Binder mutations at a helical site on a Streptomyces anti-sigma factor antagonist

A cysteine sits in the middle of this site on an anti-sigma factor antagonist from Streptomyces, surrounded by hydrophobic side chains and a rim of charged ones. The binder is an 88-residue helical miniprotein. All structures and binding effects described here come from computation, and none is measured in a laboratory.

Target sequence: MTSLFHLCTACPHTHVSRDVRDGLTVVRIRGEVDIATAPEIQARLDEATRPTVPRVLIDLTDVDFMDCSGLRLLVRAERRVRERSGELRLLFHQPAIHKLLRAGGLAARFRTAAPPLERSP

Starting binder sequence: SQTEYFIELIDIGYNLLKLAYEAKLQGKLPEPNEEALEELKKFEEVAKKLNIDSKERERWLAEMKLALKKHMEVVFRKVFKEMIEAVQ

The two are predicted to dock like this:
């Protein structure tokens, strides 16, 4: 489950990891998502969404800050997954991230891919 | 669709913020910056399609033009946060 590209030795303030298990790619982001960190985060998300029919979970639970740069990254990942007929889910709990995703109807883009709670009915 | 126009607005905001950040890292004002002016033209078109009030569009445009000349990324971040809130 460990990838060489998940070693964040060049990102002391923001850490991005990618794990693959049972066909699900989990991209975990920690710290701040802004214009300074967006290029590395985009690279990891582009890698995660490159396969055919990608199944991706973006774990945002340890994100301390996210602005419009973060929104753009999430929309880009969703678009890439949709174009490849995959599935994308977001995992988060922060009210600030919820507020950003509600803007402009974006929540509708993610609602089937990012349930608030995971459980078997 | 309104969501498509909002996505265009996000792209515009990201592009302007990136240009301001890169100029800040260089410590110089790029002159002229045709790329930033093109993004501002797109802003005018997209914001109108999103039914953003003309008074707010004019205020935000003026703030972004000044921030562009001074490479003040924080102003772009502030303006786009306000835009996001205004769209809902």
């Amino acid at each position: 489950m460990t990838s060489l590209f998940h070693l964040c030795t060049a990102c002391p303030h923001t850490h991005v990891s990618r794990d693959v298990r049972d066909g699900l790619t989990v991209v975990r982001i920690r710290g701040e998502v802004d214009i300074a960190t967006a290029p590395e985060i985009q690279a990891r998300l582009d890698e995660a969404t490159r396969p055919t029919v990608p199944r991706v979970l973006i774990d945002l639970t340890d994100v301390d800050f996210m602005d419009c740069s973060g929104l753009r990254l999430l929309v880009r990942a969703e678009r890439r997954v949709r174009e490849r007929s995959g599935e994308l889910r977001l995992l988060f709990h922060q009210p600030a991230i919820h507020k950003l995703l509600r803007a402009g109807g974006l929540a509708a883009r993610f609602r089937t891919a990012a349930p608030p709670l995971e459980r078997s009915p | 669709s309104q969501t498509e126009y909002f996505i265009e607005l996000i792209d515009i905001g990201y592009n302007l913020l990136k240009l301001a950040y890169e100029a800040k890292l260089q410590g110089k004002l790029p002159e002229p910056n045709e790329e930033a002016l093109e993004e501002l033209k797109k802003f005018e078109e997209v914001a109108k399609k999103l039914n953003i009030d003309s008074k707010e569009r004019e205020r935000w445009l003026a703030e972004m033009k000044l921030a562009l000349k001074k490479h003040m990324e924080v102003v772009f971040r502030k303006v786009f946060k306000e835009m996001i809130e205004a769209v809902q």

The binder's first helix runs from the target's Gly104 and Arg109, past Leu71 and Arg72, to the loop carrying Ile35 and Ala36. Its fourth helix meets the target's Asp67, the central Cys68, and Lys99, Leu100 and Ala103. Each round mutates the best design so far and is compared with it.

Round 1, p.Ile7Leu in the first helix, ranks lower. Leucine touches the target's Val75 and Leu106 just as isoleucine does, and binder Phe6 and Arg77 even gain partners. The contacts do not explain the drop, though isoleucine's branching may fit this patch better.

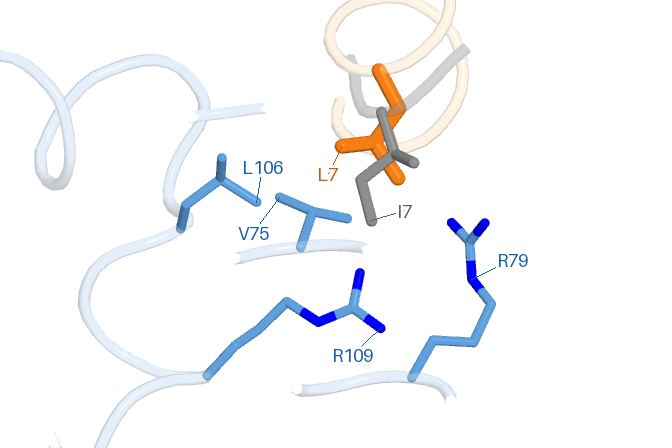
The p.Ile7Leu mutation near target Val75 and Leu106, with the old side chain gray, the new one orange and target residues blue. Throughout, dashed lines are the polar contacts of just the one model drawn; a bond that most other predictions lack is treated as absent in the text.

In round 2, p.Glu44Asp leaves the ranking essentially unchanged. Neither acid makes lasting contact with the target from this second-helix position, so shortening it plausibly matters little. Glu44 stays.

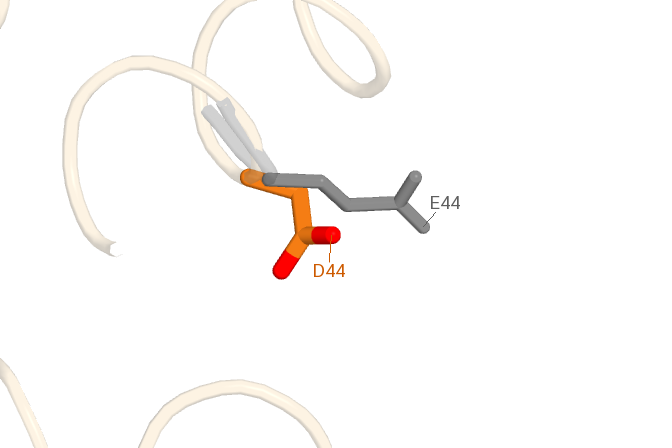
The p.Glu44Asp mutation, with no target residue close enough to draw.

Round 3 makes p.Tyr14Trp, which is predicted to impair binding. Tyrosine lies against the target's Ile35, Ser69 and Arg72, and tryptophan keeps these while adding Ala38. Touching more is evidently not enough: the larger ring may sit less comfortably, or the hydroxyl may be missed.

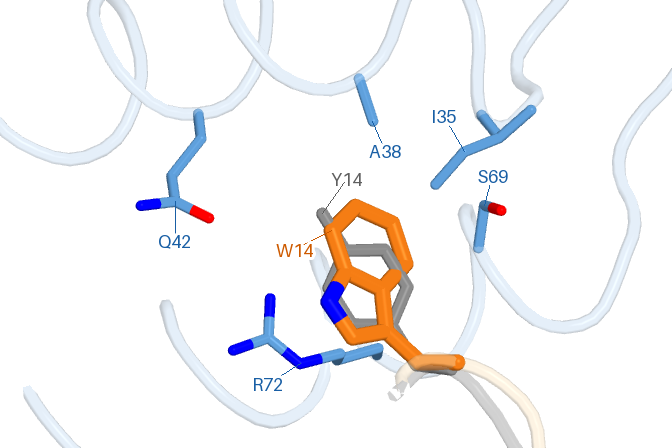
The p.Tyr14Trp mutation among target Ile35, Ala38, Ser69 and Arg72.

Round 4's p.Tyr21Ala scores below the starting design. The tyrosine covers the target's Ile35 and Ala36, whereas alanine holds neither, and binder Ile84 also loses target Leu100. A new salt bridge from binder Glu4 to target Arg79 apparently cannot repay the lost hydrophobic cover.

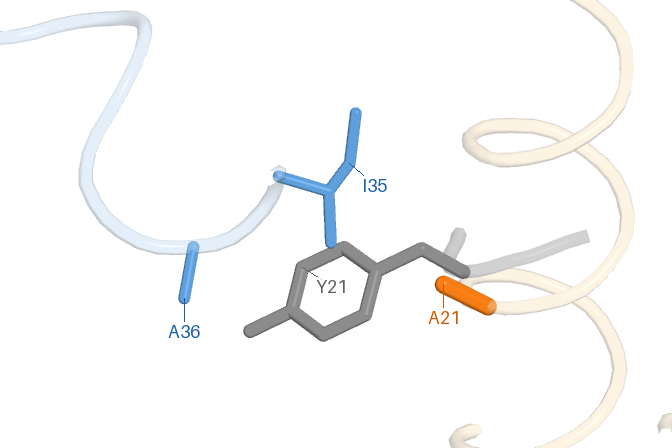
The p.Tyr21Ala mutation beside target Ile35 and Ala36.

Round 5 combines p.Phe6Tyr with p.Tyr14Gln and ranks far lower. No reliable binding arrangement emerges, so there are no new contacts to read. One change adds a hydroxyl by the target's Ala103, Gly104 and Leu106, and the other removes the ring from Ile35 and Arg72; either could contribute.

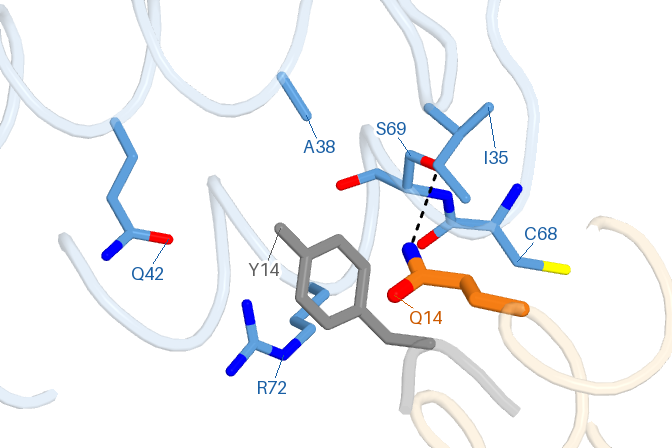
The p.Tyr14Gln mutation near target Ile35, Ser69 and Arg72.

In round 6, p.Pro30Lys, p.Glu56Lys and p.Ile84Val together are predicted to improve binding. Positions 30, in a loop, and 56, in the third helix, stay clear of the target. Valine keeps isoleucine's contacts with target Leu100 and Ala103. Binder Thr3 now reaches target Leu106, while binder Val87 meets Ala103 and forms a backbone hydrogen bond with Gly104. The smaller valine may let the fourth helix settle closer, but no mutation is isolated. All three are carried forward.

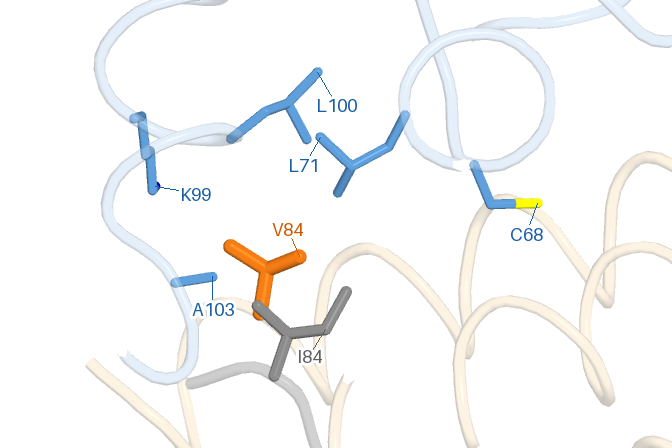
The p.Ile84Val mutation near target Lys99, Leu100 and Ala103.

Round 7 alters the fourth helix with p.Glu73Tyr, p.Arg77Lys and p.Phe80Leu, and the set is computed to be unfavorable. Arg77 forms salt bridges with the target's Asp34 and Asp67; lysine loses both and keeps only a contact with Phe65. Leucine retains target Cys68 but gives up Leu71 and Leu100, and Tyr73, unlike the glutamate, grazes target Ile35. Both the lost charge pairing and the thinner packing are plausible costs.

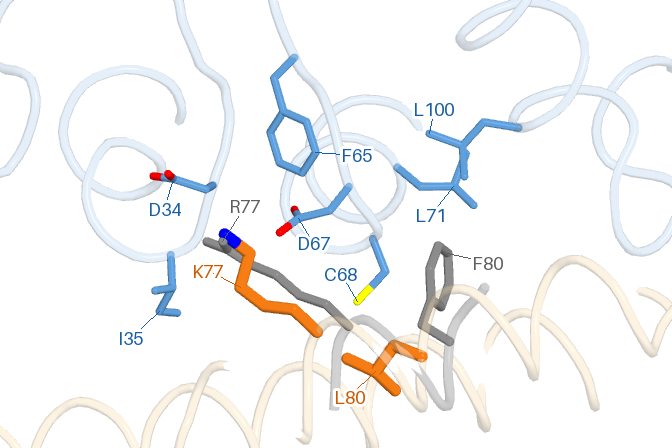
The p.Arg77Lys and p.Phe80Leu mutations near target Asp34, Asp67, Cys68, Leu71 and Leu100.

Round 8, with p.Phe6Tyr, p.Arg77Trp and p.Val84Glu, is predicted to destabilize the complex. Tyr6 preserves the phenylalanine's contacts. Tryptophan, however, cannot replace the salt bridges and only skims target Leu4, Phe5 and Asp67, while Glu84 loses target Leu100 and puts a charge beside Ala103. These two look the likelier causes.

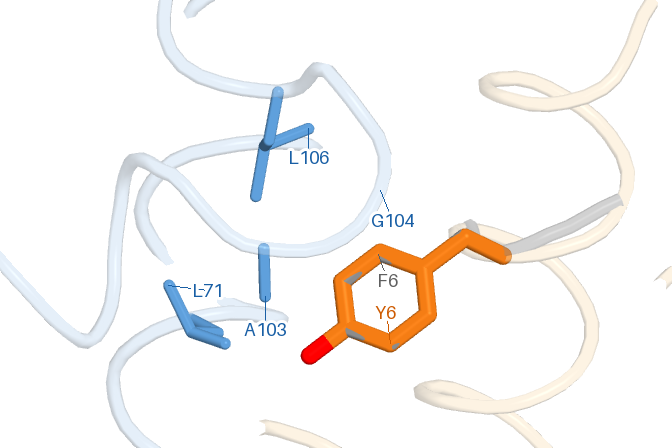
The p.Phe6Tyr mutation near target Leu71, Ala103, Gly104 and Leu106.

Round 9 brings p.Ile10Asp, p.Tyr21Met and p.Val84Asp, and scores far below the best design so far. The model cannot place this variant with confidence. Aspartates replace hydrophobic residues facing target Leu71 and Leu100, where burying a charge would be costly, and methionine removes the ring over Ile35. Their separate shares are unknown.

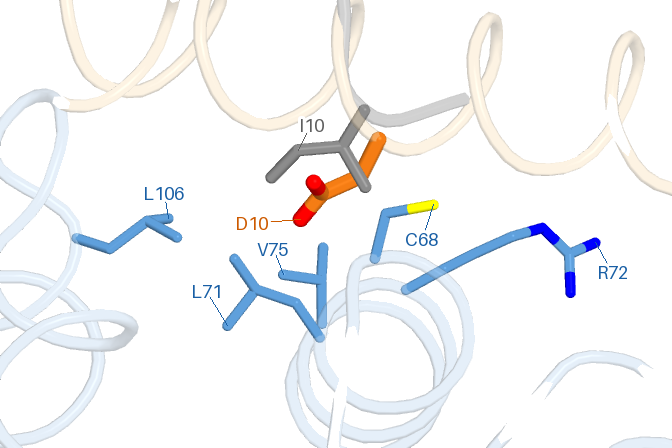
The p.Ile10Asp mutation, overlaid on the earlier design's pose, near target Leu71, Arg72 and Val75.

In round 10, p.Glu4Asp, p.Tyr21Arg and p.Val74Lys rank lower. Asp4 keeps the salt bridge to target Arg109, Arg21 still lies on target Ile35 and Ala36, and position 74 remains outside the interface. The contacts leave this unexplained, although a flexible, charged arginine may cover a nonpolar loop less well than a ring.

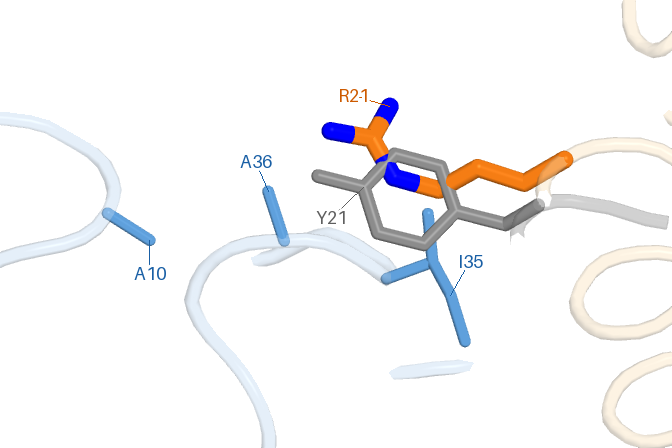
The p.Tyr21Arg mutation beside target Ile35 and Ala36.

Round 11 joins p.Tyr14Ile, p.Lys18Glu and p.Val84Tyr, a combination computed to be strongly unfavorable. It yields no trustworthy complex. The first two alter side chains resting on target Ile35, and the third puts a bulky ring where valine fits against Leu100 and Ala103. Lost cover and crowding are both possible.

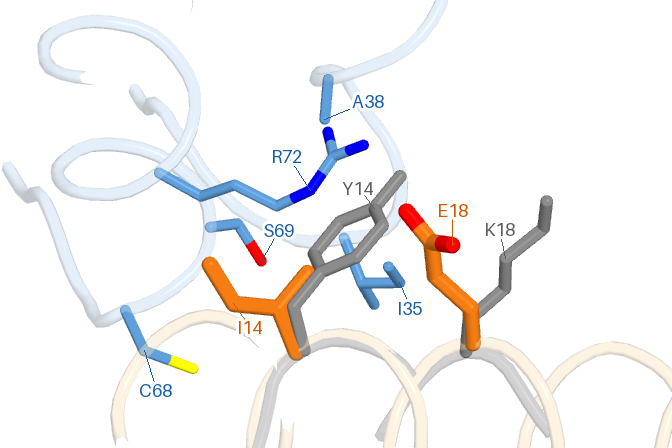
The p.Tyr14Ile and p.Lys18Glu mutations, overlaid on the earlier design's pose, near target Ile35, Ser69 and Arg72.

Round 12 pairs p.Tyr14Trp with p.Leu17Glu and is predicted to impair binding. Tryptophan has the same partners as tyrosine. Glutamate keeps leucine's contact with target Ile35 but brings a negative charge near Asp67. Since tryptophan alone ranks lower in round 3, the glutamate need not be responsible.

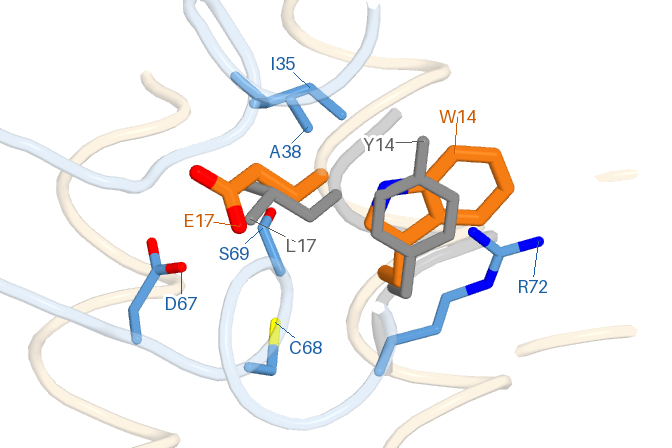
The p.Tyr14Trp and p.Leu17Glu mutations near target Ile35, Asp67, Ser69 and Arg72.

Round 13's single mutation, p.Tyr14Arg, ranks far lower. Arginine keeps target Ser69 and Arg72 but lets go of Ile35, and its positive charge sits close to that of Arg72. Binder Thr3 also loses target Leu106. Repulsion combined with lost hydrophobic contact is the likely explanation.

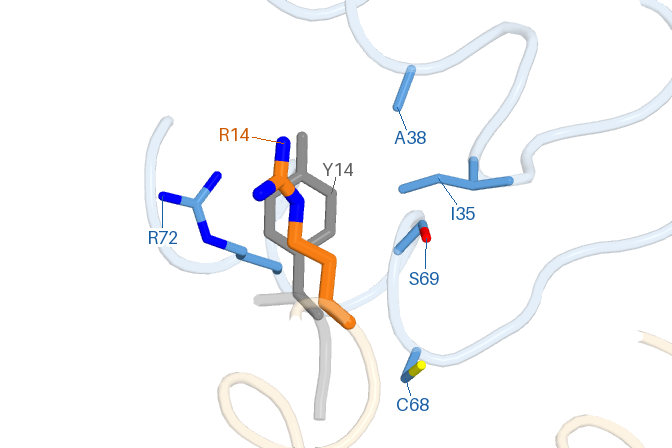
The p.Tyr14Arg mutation near target Ile35, Ser69 and Arg72.

In round 14, p.Leu17Glu with p.Glu73Gln scores above the best design so far. Glu17 again rests on target Ile35 near the like-charged Asp67, and Gln73 brushes Ile35, with which the glutamate has no steady contact. The contacts offer no clear reason for the gain; neutralizing position 73 may offset the new charge at 17. Both mutations are kept.

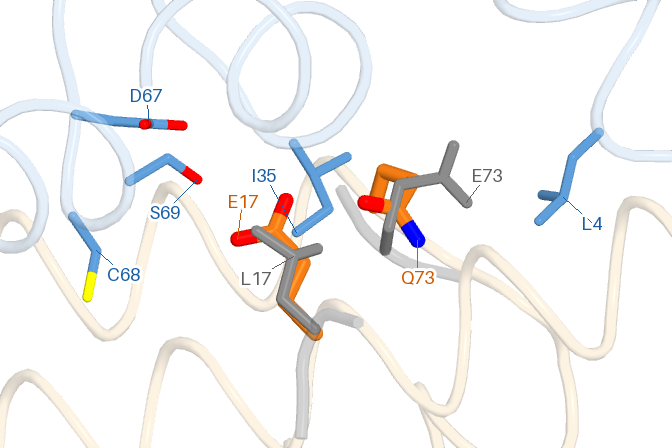
The p.Leu17Glu and p.Glu73Gln mutations near target Ile35 and Asp67.

Round 15, p.Gly13Ser, is predicted to stabilize the complex. Glycine scarcely reaches the target's Cys68, whereas serine sits against it, probably filling a small gap and perhaps steadying the first helix. The gain comes even though binder Phe6 loses target Leu106, Phe80 loses Leu100, and Arg77 loses its salt bridge to Asp67. Ser13 is carried forward.

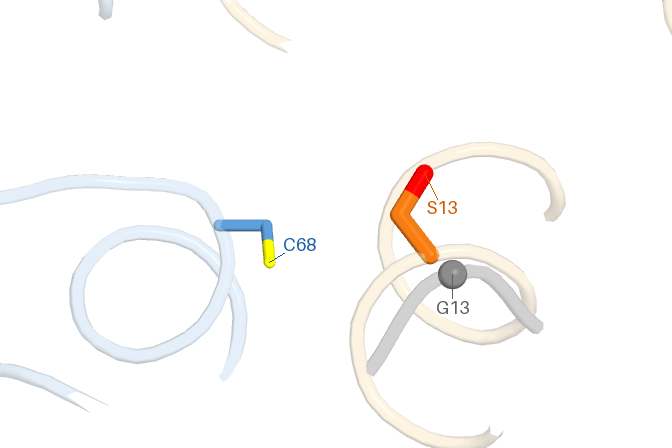
The p.Gly13Ser mutation beside target Cys68.

Round 16 introduces p.Glu17Arg, p.Tyr21Gln and p.Gln88Arg, and ranks lower. Arg17 trades the Ile35 contact and the like-charge approach for salt bridges with target Asp34 and Asp67. Meanwhile Gln21 loses target Ala36, Arg88 leaves target Lys99, and binder Phe6 loses Leu71. The new charge pairs apparently do not outweigh the lost packing, though Arg17 is untested alone.

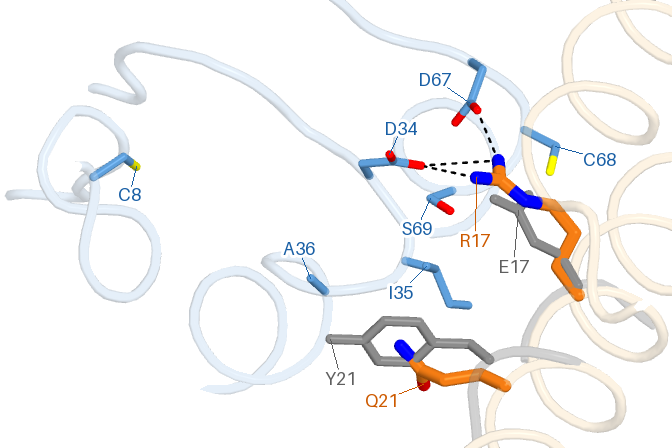
The p.Glu17Arg and p.Tyr21Gln mutations near target Asp34, Ile35, Ala36 and Asp67.

In round 17, p.Phe6His and p.Arg77Gln score far below the best design so far. The predicted placement is too uncertain to read. Histidine is more polar than the phenylalanine against target Leu71, Ala103 and Gly104, and glutamine cannot form arginine's salt bridge with Asp34, so both may weaken the fit.

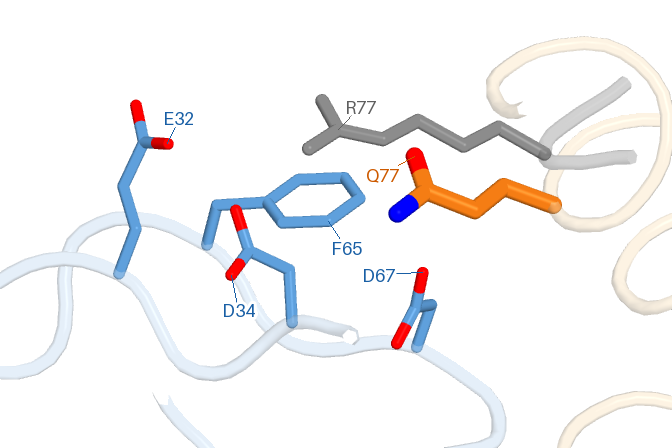
The p.Arg77Gln mutation, overlaid on the earlier design's pose, near target Asp34, Phe65 and Asp67.

The best design overall comes from round 15 and carries p.Gly13Ser, p.Leu17Glu, p.Pro30Lys, p.Glu56Lys, p.Glu73Gln and p.Ile84Val. It ranks far higher than the start, with a confidently predicted interface.

Final binder sequence: SQTEYFIELIDISYNLEKLAYEAKLQGKLKEPNEEALEELKKFEEVAKKLNIDSKKRERWLAEMKLALKKHMQVVFRKVFKEMVEAVQ

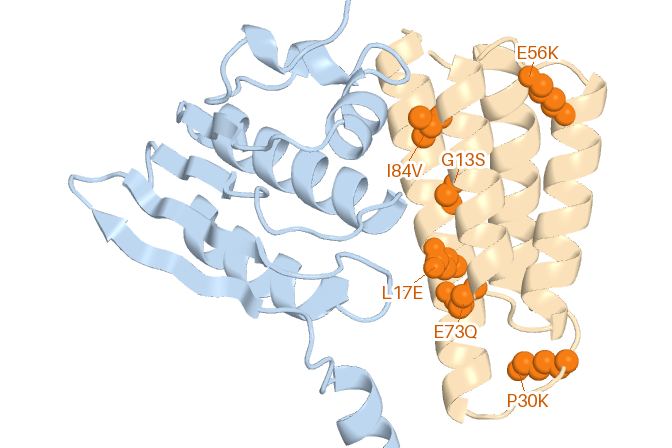
The final complex, with the target pale blue, the binder pale orange and side chains that differ from the start as orange spheres.

The predictions favor a binder that covers the target's Ile35 and Ala36 with tyrosines at positions 14 and 21; every variant replacing either ranks lower. They favor serine over glycine at 13, against target Cys68, and isoleucine over leucine at 7, against Val75 and Leu106. On evidence from combined mutations only, they also favor hydrophobic Phe6, Ile10 and Phe80 around target Leu71, a compact valine at 84 by Leu100 and Ala103, and arginine at 77 facing Asp34. Binder Glu4, Asp11 and Glu85 pair with target Arg109, Arg72 and Lys99, though their individual worth is untested. The predictions argue against a positive charge at 14, and less directly against acids at 10 or 84, bulk at 84, and giving up hydrophobic cover for extra salt bridges.